Sequence changes in a nanobody designed against an Apibacter YceI family protein

Target, the YceI family protein from Apibacter: MLTLSIIALTLSFQSCNNDSKEAKITNQAKQEAVSSKEANTYKVDTLASKITWEGGTLASKHLGTIILQSGELKLKDSKIESGSFTANMNTISTTDIPDPEKAKLLNNHLKNEDFFDVSKFPSSKFVITLVKPIESGEYNVELEGNLEVKGITKNLSVKANVKAEGDKVTLKTEKFTINRQEFNITYSNGEPQDKLIKDLLDISVDIVANKEAN

Starting binder, a nanobody (VHH): DVQLVESGGGLVNPGGSLRLSCAASGRTFSTNSYGWFRQAPGKEREFVVAILTRGTTLDAVSLEGRFTISRDNAKNTVYLQINSLRPEDTAVYYCASYRGGFIDVEDIEEDAAYWGQGTLVTVSS

A model of the two together, with the target as the first chain:
């Protein structure tokens, strides 16, 4: 009787949480994945790749991009074994503010100490620690990796669709959510209530990588 | 409530420098953010620069870094240092305050809670 009541309440709470957008569960950094000697290296095409972010307040949403500085994937038999990606944080930019002066103000604010503090932390990095295949659905892989933002590293998992076609690999992640507070991005909420900055940031990543010549 | 009183305006020569002061009243100085705006004759009021509670700044890019905001929490005073003055800098300069440490750049003028009466800066031509 008591155990059934506890299980029912737990399932009810879990069901409610499953219907809401939540930040990825984060862990301490883990050992980086190691590729086999037979793996081929694919280098990120930084012009064809991008990071898209979404954040803002309860009253207004802002969209933007970050450009990748470098990255690589190591594949054997069209399957990812390891990889890393480095973002150039100096390139963070909003894309949805029509007034160019206000857009520049937001871009500069995102780079200062209140947000990413880019002069001190000019890059962010994701390094794969584990690759899990997904058998069916929109995504075919789950990438566990160490995400470093603002000098803080957390391990998290992101689903992606990876396609290897000859000398080209594409990787498109799910839209995933991180909690900025976990990365010491703690710029305070203002008053009134409708100007509160959300703790949750939505991110998606689109990678194009080309096979490195031997 | 916060009262803001600007001072330090006047007539200056091109190429000169000027420091404006904004004396803030009330017990919340250190928990507020502050901004400077200006209104040239016949023009709409425009944002110049702001300083947040942590001391970081938001600068209007079109002003080429000639405008520097600072704050002195001990004196409850905000400053605007204007360098390399030009005739187009002639304007009434306004101090504004924001509740807390947040400034939404899209509403940067609309979110200001209190305004000073302004101080006139005239740069000779």
């Amino acid at each position: 009787m008591l155990t059934l009541s506890i299980i029912a309440l737990t399932l009810s709470f879990q069901s409610c949480n499953n219907d809401s957008k939540e930040a990825k569960i984060t862990n301490q950094a883990k050992q980086e994945a190691v590729s086999s000697k037979e793996a081929n290296t694919y280098k990120v095409d930084t012009l064809a790749s991008k990071i898209t972010w979404e954040g803002g307040t309860l009253a207004s949403k802002h969209l933007g991009t970050i450009i990748l500085q470098s990255g690589e994937l190591k594949l054997k038999d069209s399957k990812i074994e390891s990889g890393s990606f480095t973002a150039n944080m100096n390139t963070i930019s909003t894309t949805d503010i029509p007034d160019p002066e206000k857009a520049k103000l937001l871009n500069n604010h995102l780079k200062n100490e209140d947000f990413f503090d880019v002069s001190k932390f000019p890059s962010s990095k994701f390094v794969i620690t584990l690759v899990k295949p997904i058998e069916s659905g929109e995504y075919n892989v789950e990438l566990e990796g160490n995400l470093e933002v603002k000098g803080i590293t957390k391990n998290l998992s992101v689903k992606a669709n990876v396609k290897a076609e000859g000398d080209k690999v594409t990787l498109k992640t799910e839209k995933f959510t991180i909690n900025r507070q976990e990365f010491n991005i703690t710029y305070s909420n203002g008053e009134p209530q409708d100007k509160l900055i959300k703790d949750l940031l939505d991110i998606s990543v689109d990678i194009v990588a080309n096979k490195e010549a031997n | 409530d916060v009262q803001l009183v600007e001072s330090g305006g006047g007539l200056v020569n091109p190429g000169g420098s000027l420091r404006l002061s904004c004396a803030a009243s009330g017990r919340t100085f250190s928990t507020n953010s502050y901004g400077w705006f200006r209104q040239a004759p016949g023009k709409e009021r425009e944002f110049v620069v702001a300083i947040l509670t942590r001391g970081t700044t938001l600068d209007a890019v079109s002003l080429e870094g000639r405008f520097t905001i600072s704050r002195d929490n001990a004196k409850n005073t905000v400053y605007l240092q204007i360098n390399s003055l030009r005739p187009e800098d002639t304007a009434v300069y306004y101090c504004a305050s924001y509740r807390g440490g947040f400034i939404d750049v899209e509403d940067i003028e609309e979110d200001a809670a209190y305004w000073g009466q302004g101080t006139l800066v005239t740069v000779s031509s």

The site included a helical stretch of the target, bearing K102, K104, L105, L106 and H109, and the strand residues T57, S60 and H62. Target loops added I97, N112 to D114, and several residues from T186 to I197. Numbering runs sequentially along each chain and follows no antibody scheme.

In the starting model, the binder's framework residues F47 and V61 rested on the helix, while CDR2 met target H109, N112 to D114, and Y187. CDR3 spanned the helix, the strands and the loop carrying target Y187 and K195. All structures and binding effects described here came from computation, not from experiment. Each mutant was made from the best design so far, the incumbent, and compared with it.

1. F102→I in CDR3 improved the modelled interface, and the mutant became the incumbent. The phenylalanine had lain against target T57, Y187, G190, K195 and I197, whereas I102 made a backbone hydrogen bond to Y187. Binder R99 and G101 gained backbone hydrogen bonds to target K195, and binder I103 settled against Y187, although binder D111 lost its salt bridge to K195. The smaller side chain may have let the CDR3 main chain fit this target loop more closely.

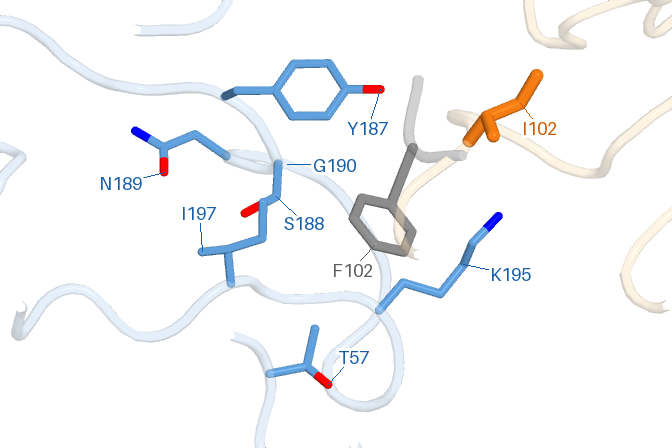
F102→I beside target T57, Y187, K195 and I197, with the old side chain in gray, the new one in orange and target residues in blue. Here and below, any dashes link polar atoms that lie close in one sampled model; the text goes by what most predictions agree on, which may be fewer bonds.

2. E106→Y in CDR3 was predicted to diminish binding and was not kept. Like the glutamate, the tyrosine contacted target H62, I97 and K102 and made a backbone hydrogen bond to K102. Binder V105 gained contact with target H109, but binder R54 lost its salt bridge to target D114, and backbone bonds from binder R99 and G101 to target K195 and E191 disappeared. The ring reached no new partner, and accommodating it may have disturbed polar contacts elsewhere.

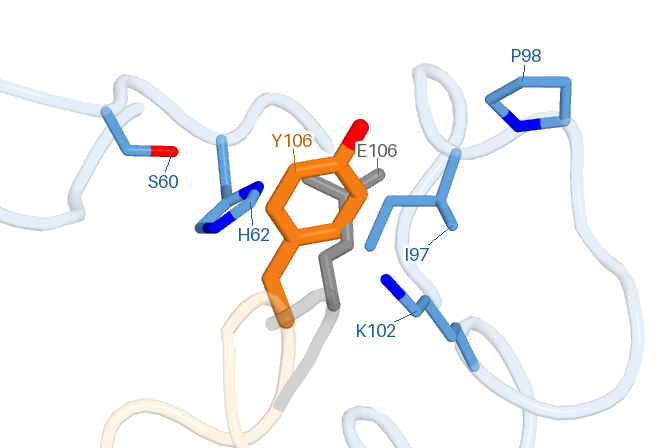
E106→Y with target H62, I97 and K102.

3. L58→Y in CDR2 gave a poorer predicted binder, so the leucine stayed. The tyrosine still leaned on target H109 and added a hydrogen bond to it. However, binder I102 traded its backbone bond to target Y187 for packing along that loop, binder G101 lost its bond to target K195, and binder T56 parted from target E113. The new hydrogen bond apparently did not repay the rearrangement that came with a larger side chain.

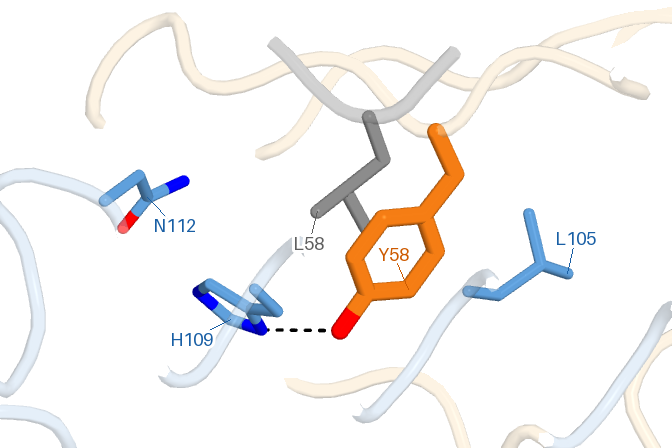
L58→Y with target L105, H109 and N112.

4. With L52→K and T56→S together in CDR2, the modelled interaction became much weaker, and neither change was kept. Binder L52 had only grazed target H109, D114 and Y187; the lysine lay against Y187 and formed a salt bridge with D114, while binder R54 lost its own. The serine retained neither the threonine's packing against target E113 and D114 nor its hydrogen bond to D114. Contacts along the helix also shifted. A new charge pair seemed a poor exchange for the original fit around D114, but the two changes were not tested separately.

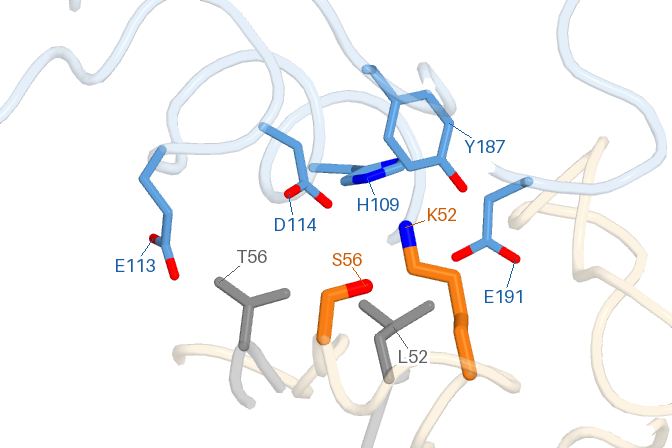
L52→K and T56→S with target H109, E113, D114 and Y187.

5. D107→Y in CDR3 was predicted to boost binding and was carried forward. Neither residue held a stable contact with the target. Nearby, however, binder D104 gained a hydrogen bond and packing with target H62, and binder I103 came against target E191. The benefit was therefore probably indirect, perhaps through the shape of CDR3.

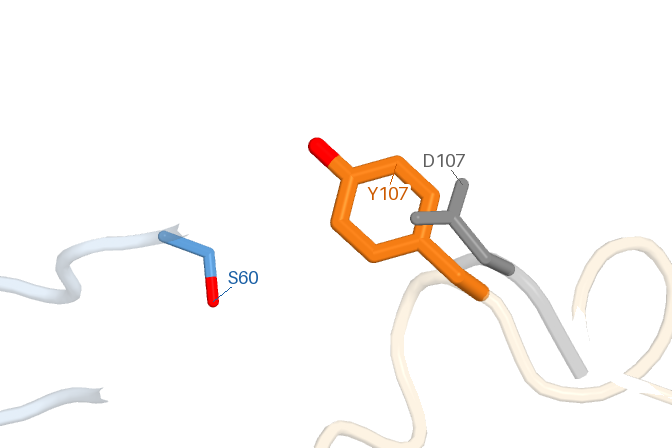
D107→Y with target S60.

6. T57→S in the binder's CDR2 was predicted to be tolerated, without displacing the incumbent. Both residues only brushed target N112, so the threonine's methyl group seemed to matter little. Binder E106 lost its backbone hydrogen bond to target K102 at no evident cost.

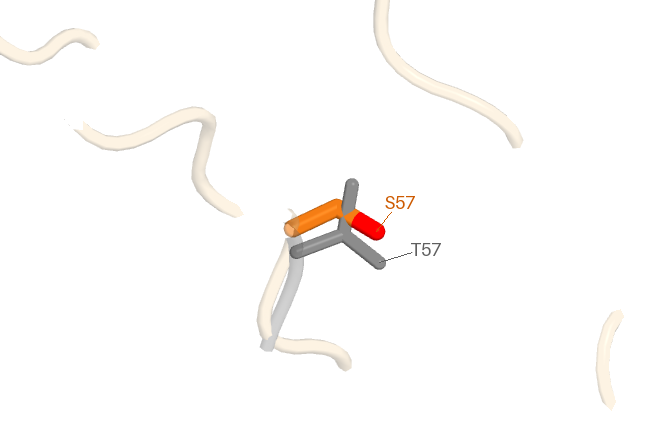
T57→S in the binder, with no target residue near enough to be drawn.

7. D59→I in CDR2 left the modelled interaction about as strong as before, and the incumbent stood. Aspartate and isoleucine alike made only glancing contact with target L105. A hydrophobic side chain presumably gained little where so little of it met the target.

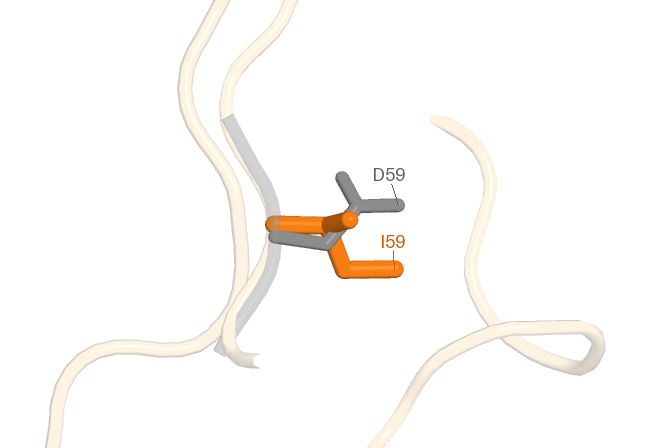
D59→I in the binder, with no target residue within drawing range.

8. After V105→I in CDR3, the modelled interface deteriorated, and the valine was retained. Both side chains sat against target L105, L106 and H109, so the contacts did not explain the difference. One possibility was that this patch of the helix fitted valine closely and had little room for another carbon.

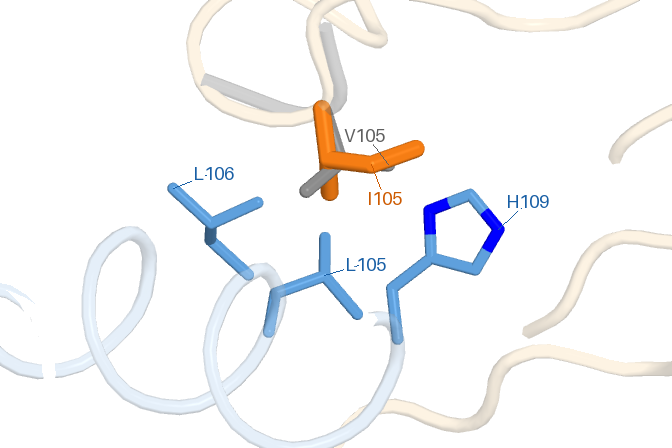
V105→I with target L105, L106 and H109.

9. D104→E in CDR3 was predicted to be damaging and was dropped. The aspartate had hydrogen-bonded to target S60 and H62 and rested against H62. The glutamate bonded to target T57 and S60 instead, while binder E106 picked up a hydrogen bond to H62 and contact with target K102. Since the charge was unchanged, length was the likely cause, with the shorter acid better placed between S60 and H62.

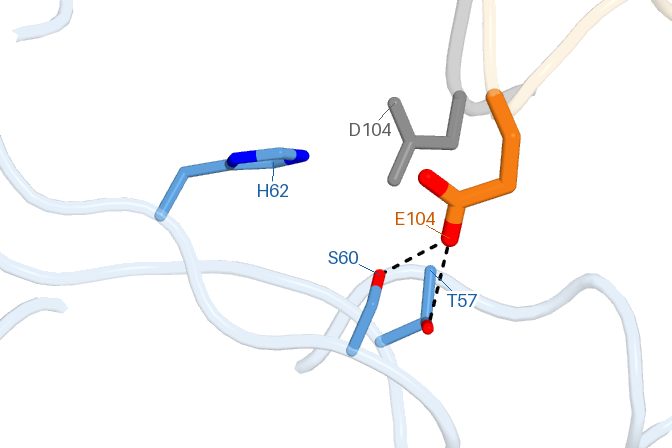
D104→E with target T57, S60 and H62.

10. R54→Q in CDR2 made no appreciable difference to predicted binding, and the arginine stayed. In this incumbent it merely skirted target E113, D114 and Y187, and the glutamine did the same with D114 alone. The starting salt bridge to D114 was already absent, which may explain why removing the charge cost so little.

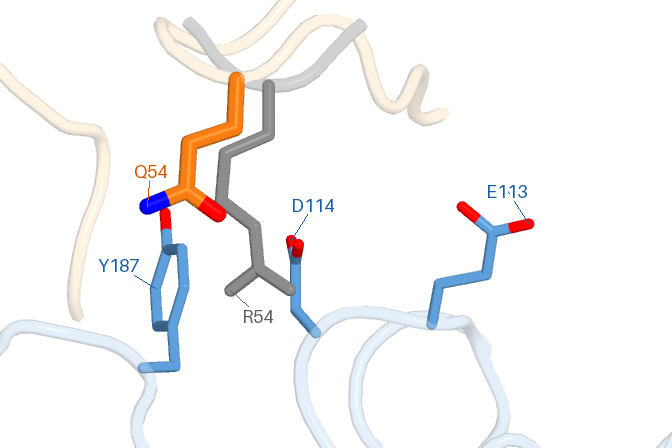
R54→Q with target E113, D114 and Y187.

11. L58→F in CDR2 produced a much poorer predicted binder, which was set aside. The phenylalanine lay against target L105 in place of the leucine's partner, H109, and binder T56 lost its hydrogen bond to target D114. Together with mutant 3, this suggested that an aromatic ring fitted badly here. Tyrosine may have suffered less because it kept hold of H109.

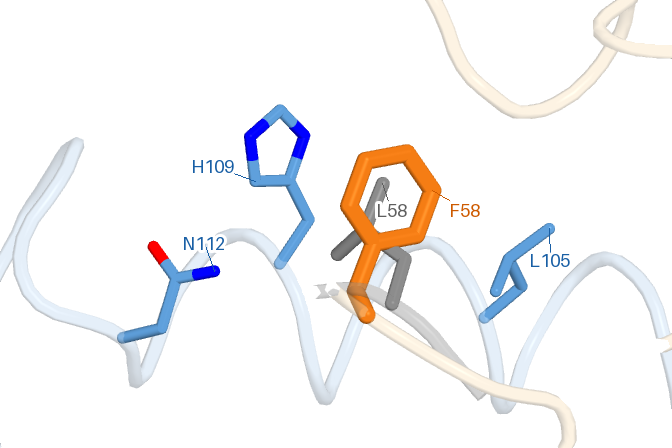
L58→F with target L105, H109 and N112.

12. Y107→G in CDR3 weakened the modelled interaction, so the tyrosine remained. Neither residue engaged the target steadily, yet binder I103, D104 and V105 lost their packing against target E191, H62 and H109, respectively. This partly reversed the gains of mutant 5. The tyrosine plausibly supported a loop conformation that the more flexible glycine could not hold.

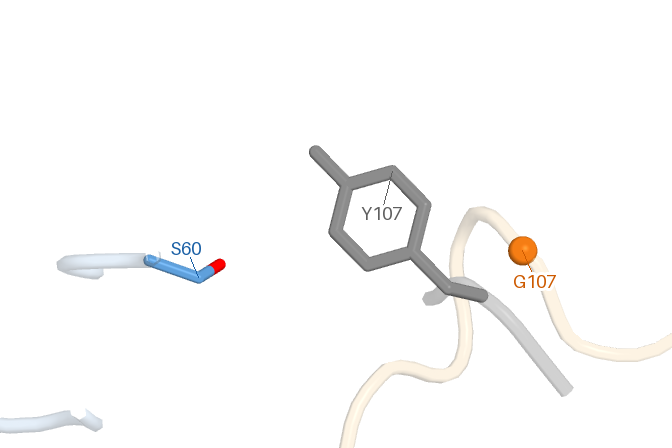
Y107→G with target S60.

13. V105→Y in CDR3 diminished predicted binding and was not adopted. The tyrosine kept the valine's contacts with target L105, L106 and H109 and added a hydrogen bond to H109, while binder R99 gained a salt bridge to target D194. Against this, binder I102 lost its backbone bond to target Y187, and binder I103 left target S188 and E191. As with isoleucine, extra bulk on the helix seemed unfavorable, here perhaps by displacing the preceding part of CDR3.

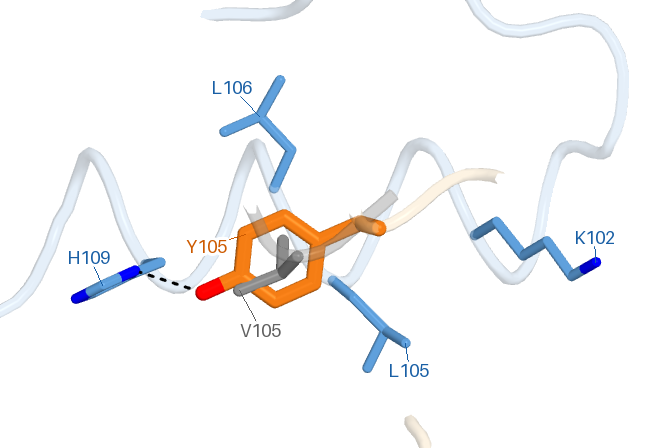
V105→Y with target K102, L105, L106 and H109.

14. Y98→W and I103→P, both in CDR3, were predicted to be advantageous together, and this mutant became the incumbent. Binder position 98 had no lasting target contact before or after. The isoleucine had touched target Y187, S188, E191, K195 and I197, whereas the proline sat against N189 and K195. Binder R99 and G101 gave up backbone bonds to that loop, but G101 formed a new main-chain hydrogen bond with the backbone of target N189. Binder T57 gained a backbone bond to target N112, and binder D111 recovered its salt bridge to K195. Proline may have fixed the loop in a favorable shape, although neither change could be credited alone.

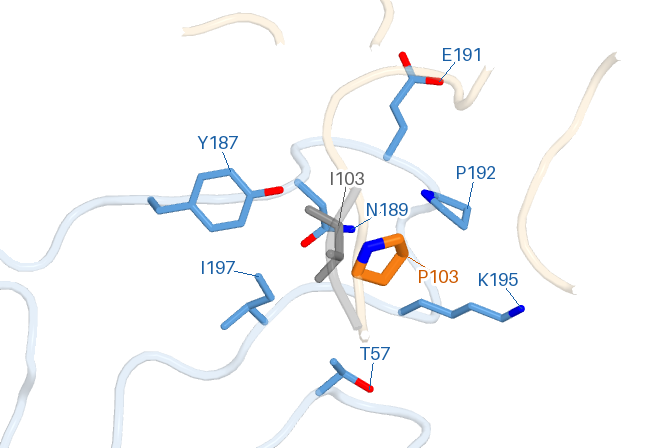
I103→P with target Y187, N189, E191, K195 and I197.

15. D104→Y with E106→D in CDR3 was predicted to be severely damaging, and the incumbent was unchanged. Binder D104 had bonded to target S60 and H62, while binder E106 had contacted target H62, I97 and K102. The mutant could not be placed reliably on the target, so its contacts were unknown. Loss of the short acid at 104 was a plausible contributor, given mutant 9, but shortening residue 106 may also have mattered.

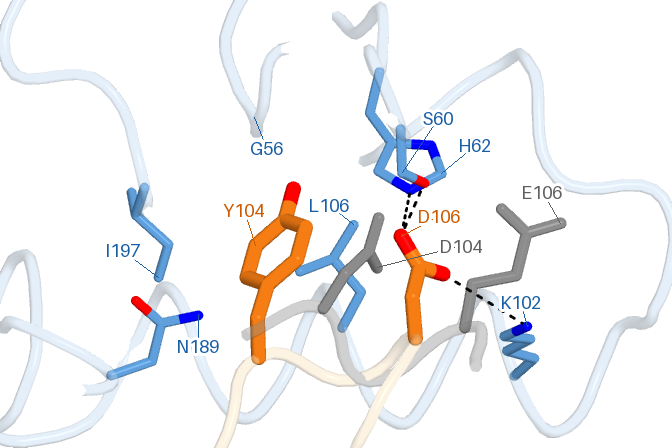
D104→Y and E106→D with target S60, H62 and K102.

16. On combining R54→N in CDR2 with Y107→L in CDR3, the modelled interface deteriorated sharply, and both changes were discarded. In this incumbent the arginine lay against target Y187, whereas the asparagine only brushed target D114. The tyrosine had lightly touched target S60, and the leucine found no steady partner. Either the lost Y187 contact or weaker support for CDR3 could have contributed. Mutant 10 did not settle the matter, because the arginine had been less engaged then.

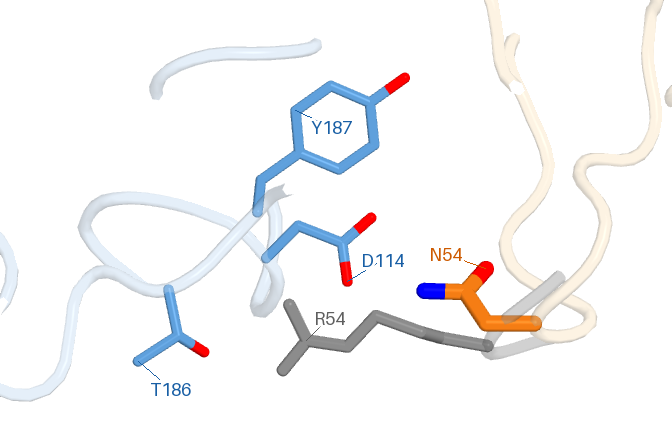
R54→N with target D114, T186 and Y187.

17. V105→Y with E106→V in CDR3 yielded a far poorer predicted binder, and the incumbent stood. The tyrosine again kept the helix contacts and hydrogen-bonded to target H109. The valine at 106 preserved contact with target I97 and the backbone bond to target K102, but no longer reached target H62. Binder R54, T57 and I108 also lost their contacts with target Y187, N112 and L105, respectively. Tyrosine had already been unfavorable alone in an earlier incumbent, and losing H62 may have added to the cost.

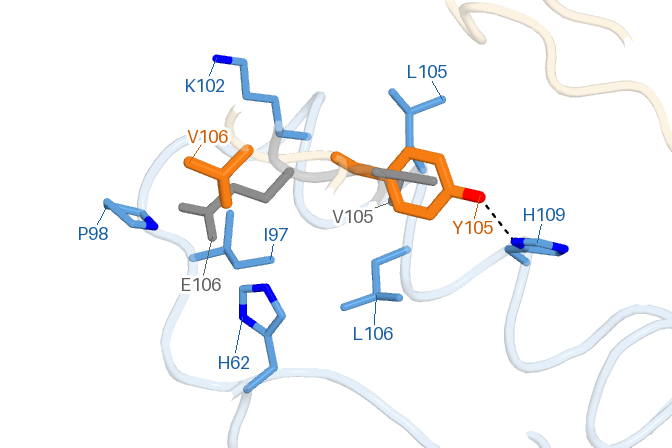
V105→Y and E106→V with target H62, I97, K102, L105, L106 and H109.

The best design overall was mutant 14, which carried Y98→W, F102→I, I103→P and D107→Y. It was a far better predicted binder than the starting nanobody, and its interface was modelled with confidence.

Final sequence: DVQLVESGGGLVNPGGSLRLSCAASGRTFSTNSYGWFRQAPGKEREFVVAILTRGTTLDAVSLEGRFTISRDNAKNTVYLQINSLRPEDTAVYYCASWRGGIPDVEYIEEDAAYWGQGTLVTVSS

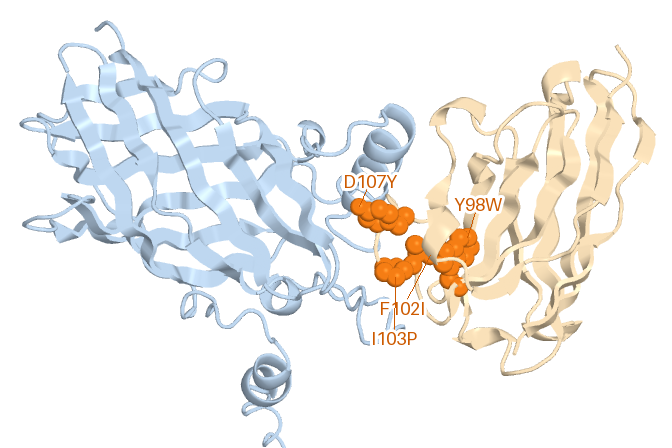
The whole final complex, with the target in pale blue, the binder in pale orange and the side chains that differ from the start as orange spheres.

Taken together, the predictions favored compact aliphatic side chains on the target helix: binder V105 against L105, L106 and H109, and binder L58 against H109. Binder F47, V61 and I108 also covered the helix, and binder E110 paired with target K102, though these positions were not varied. At the strands, the models favored a short acid, binder D104, bonded to target S60 and H62, alongside binder E106 reaching H62 and I97.

Along the target loop from Y187 to K195, the preferred design used backbone hydrogen bonds from binder G101 and I102, flanked by salt bridges from binder R99 and D111 to target E191 and K195. In the binder, isoleucine was favored over phenylalanine at 102, proline at 103 was favored jointly with tryptophan at 98, and tyrosine was favored at 107 despite little direct contact. In CDR2, the favored arrangement kept L52 and R54 against target Y187 and T56 bonded to target D114, while the changes tried at 57 and 59 were neutral.

The predictions argued against aromatic rings at binder position 58, side chains larger than valine at 105, and replacing D104, E106, Y107 or the L52 and T56 pair. An added hydrogen bond or salt bridge was not enough to improve predicted binding where a bulkier side chain appeared to unsettle the surrounding fit.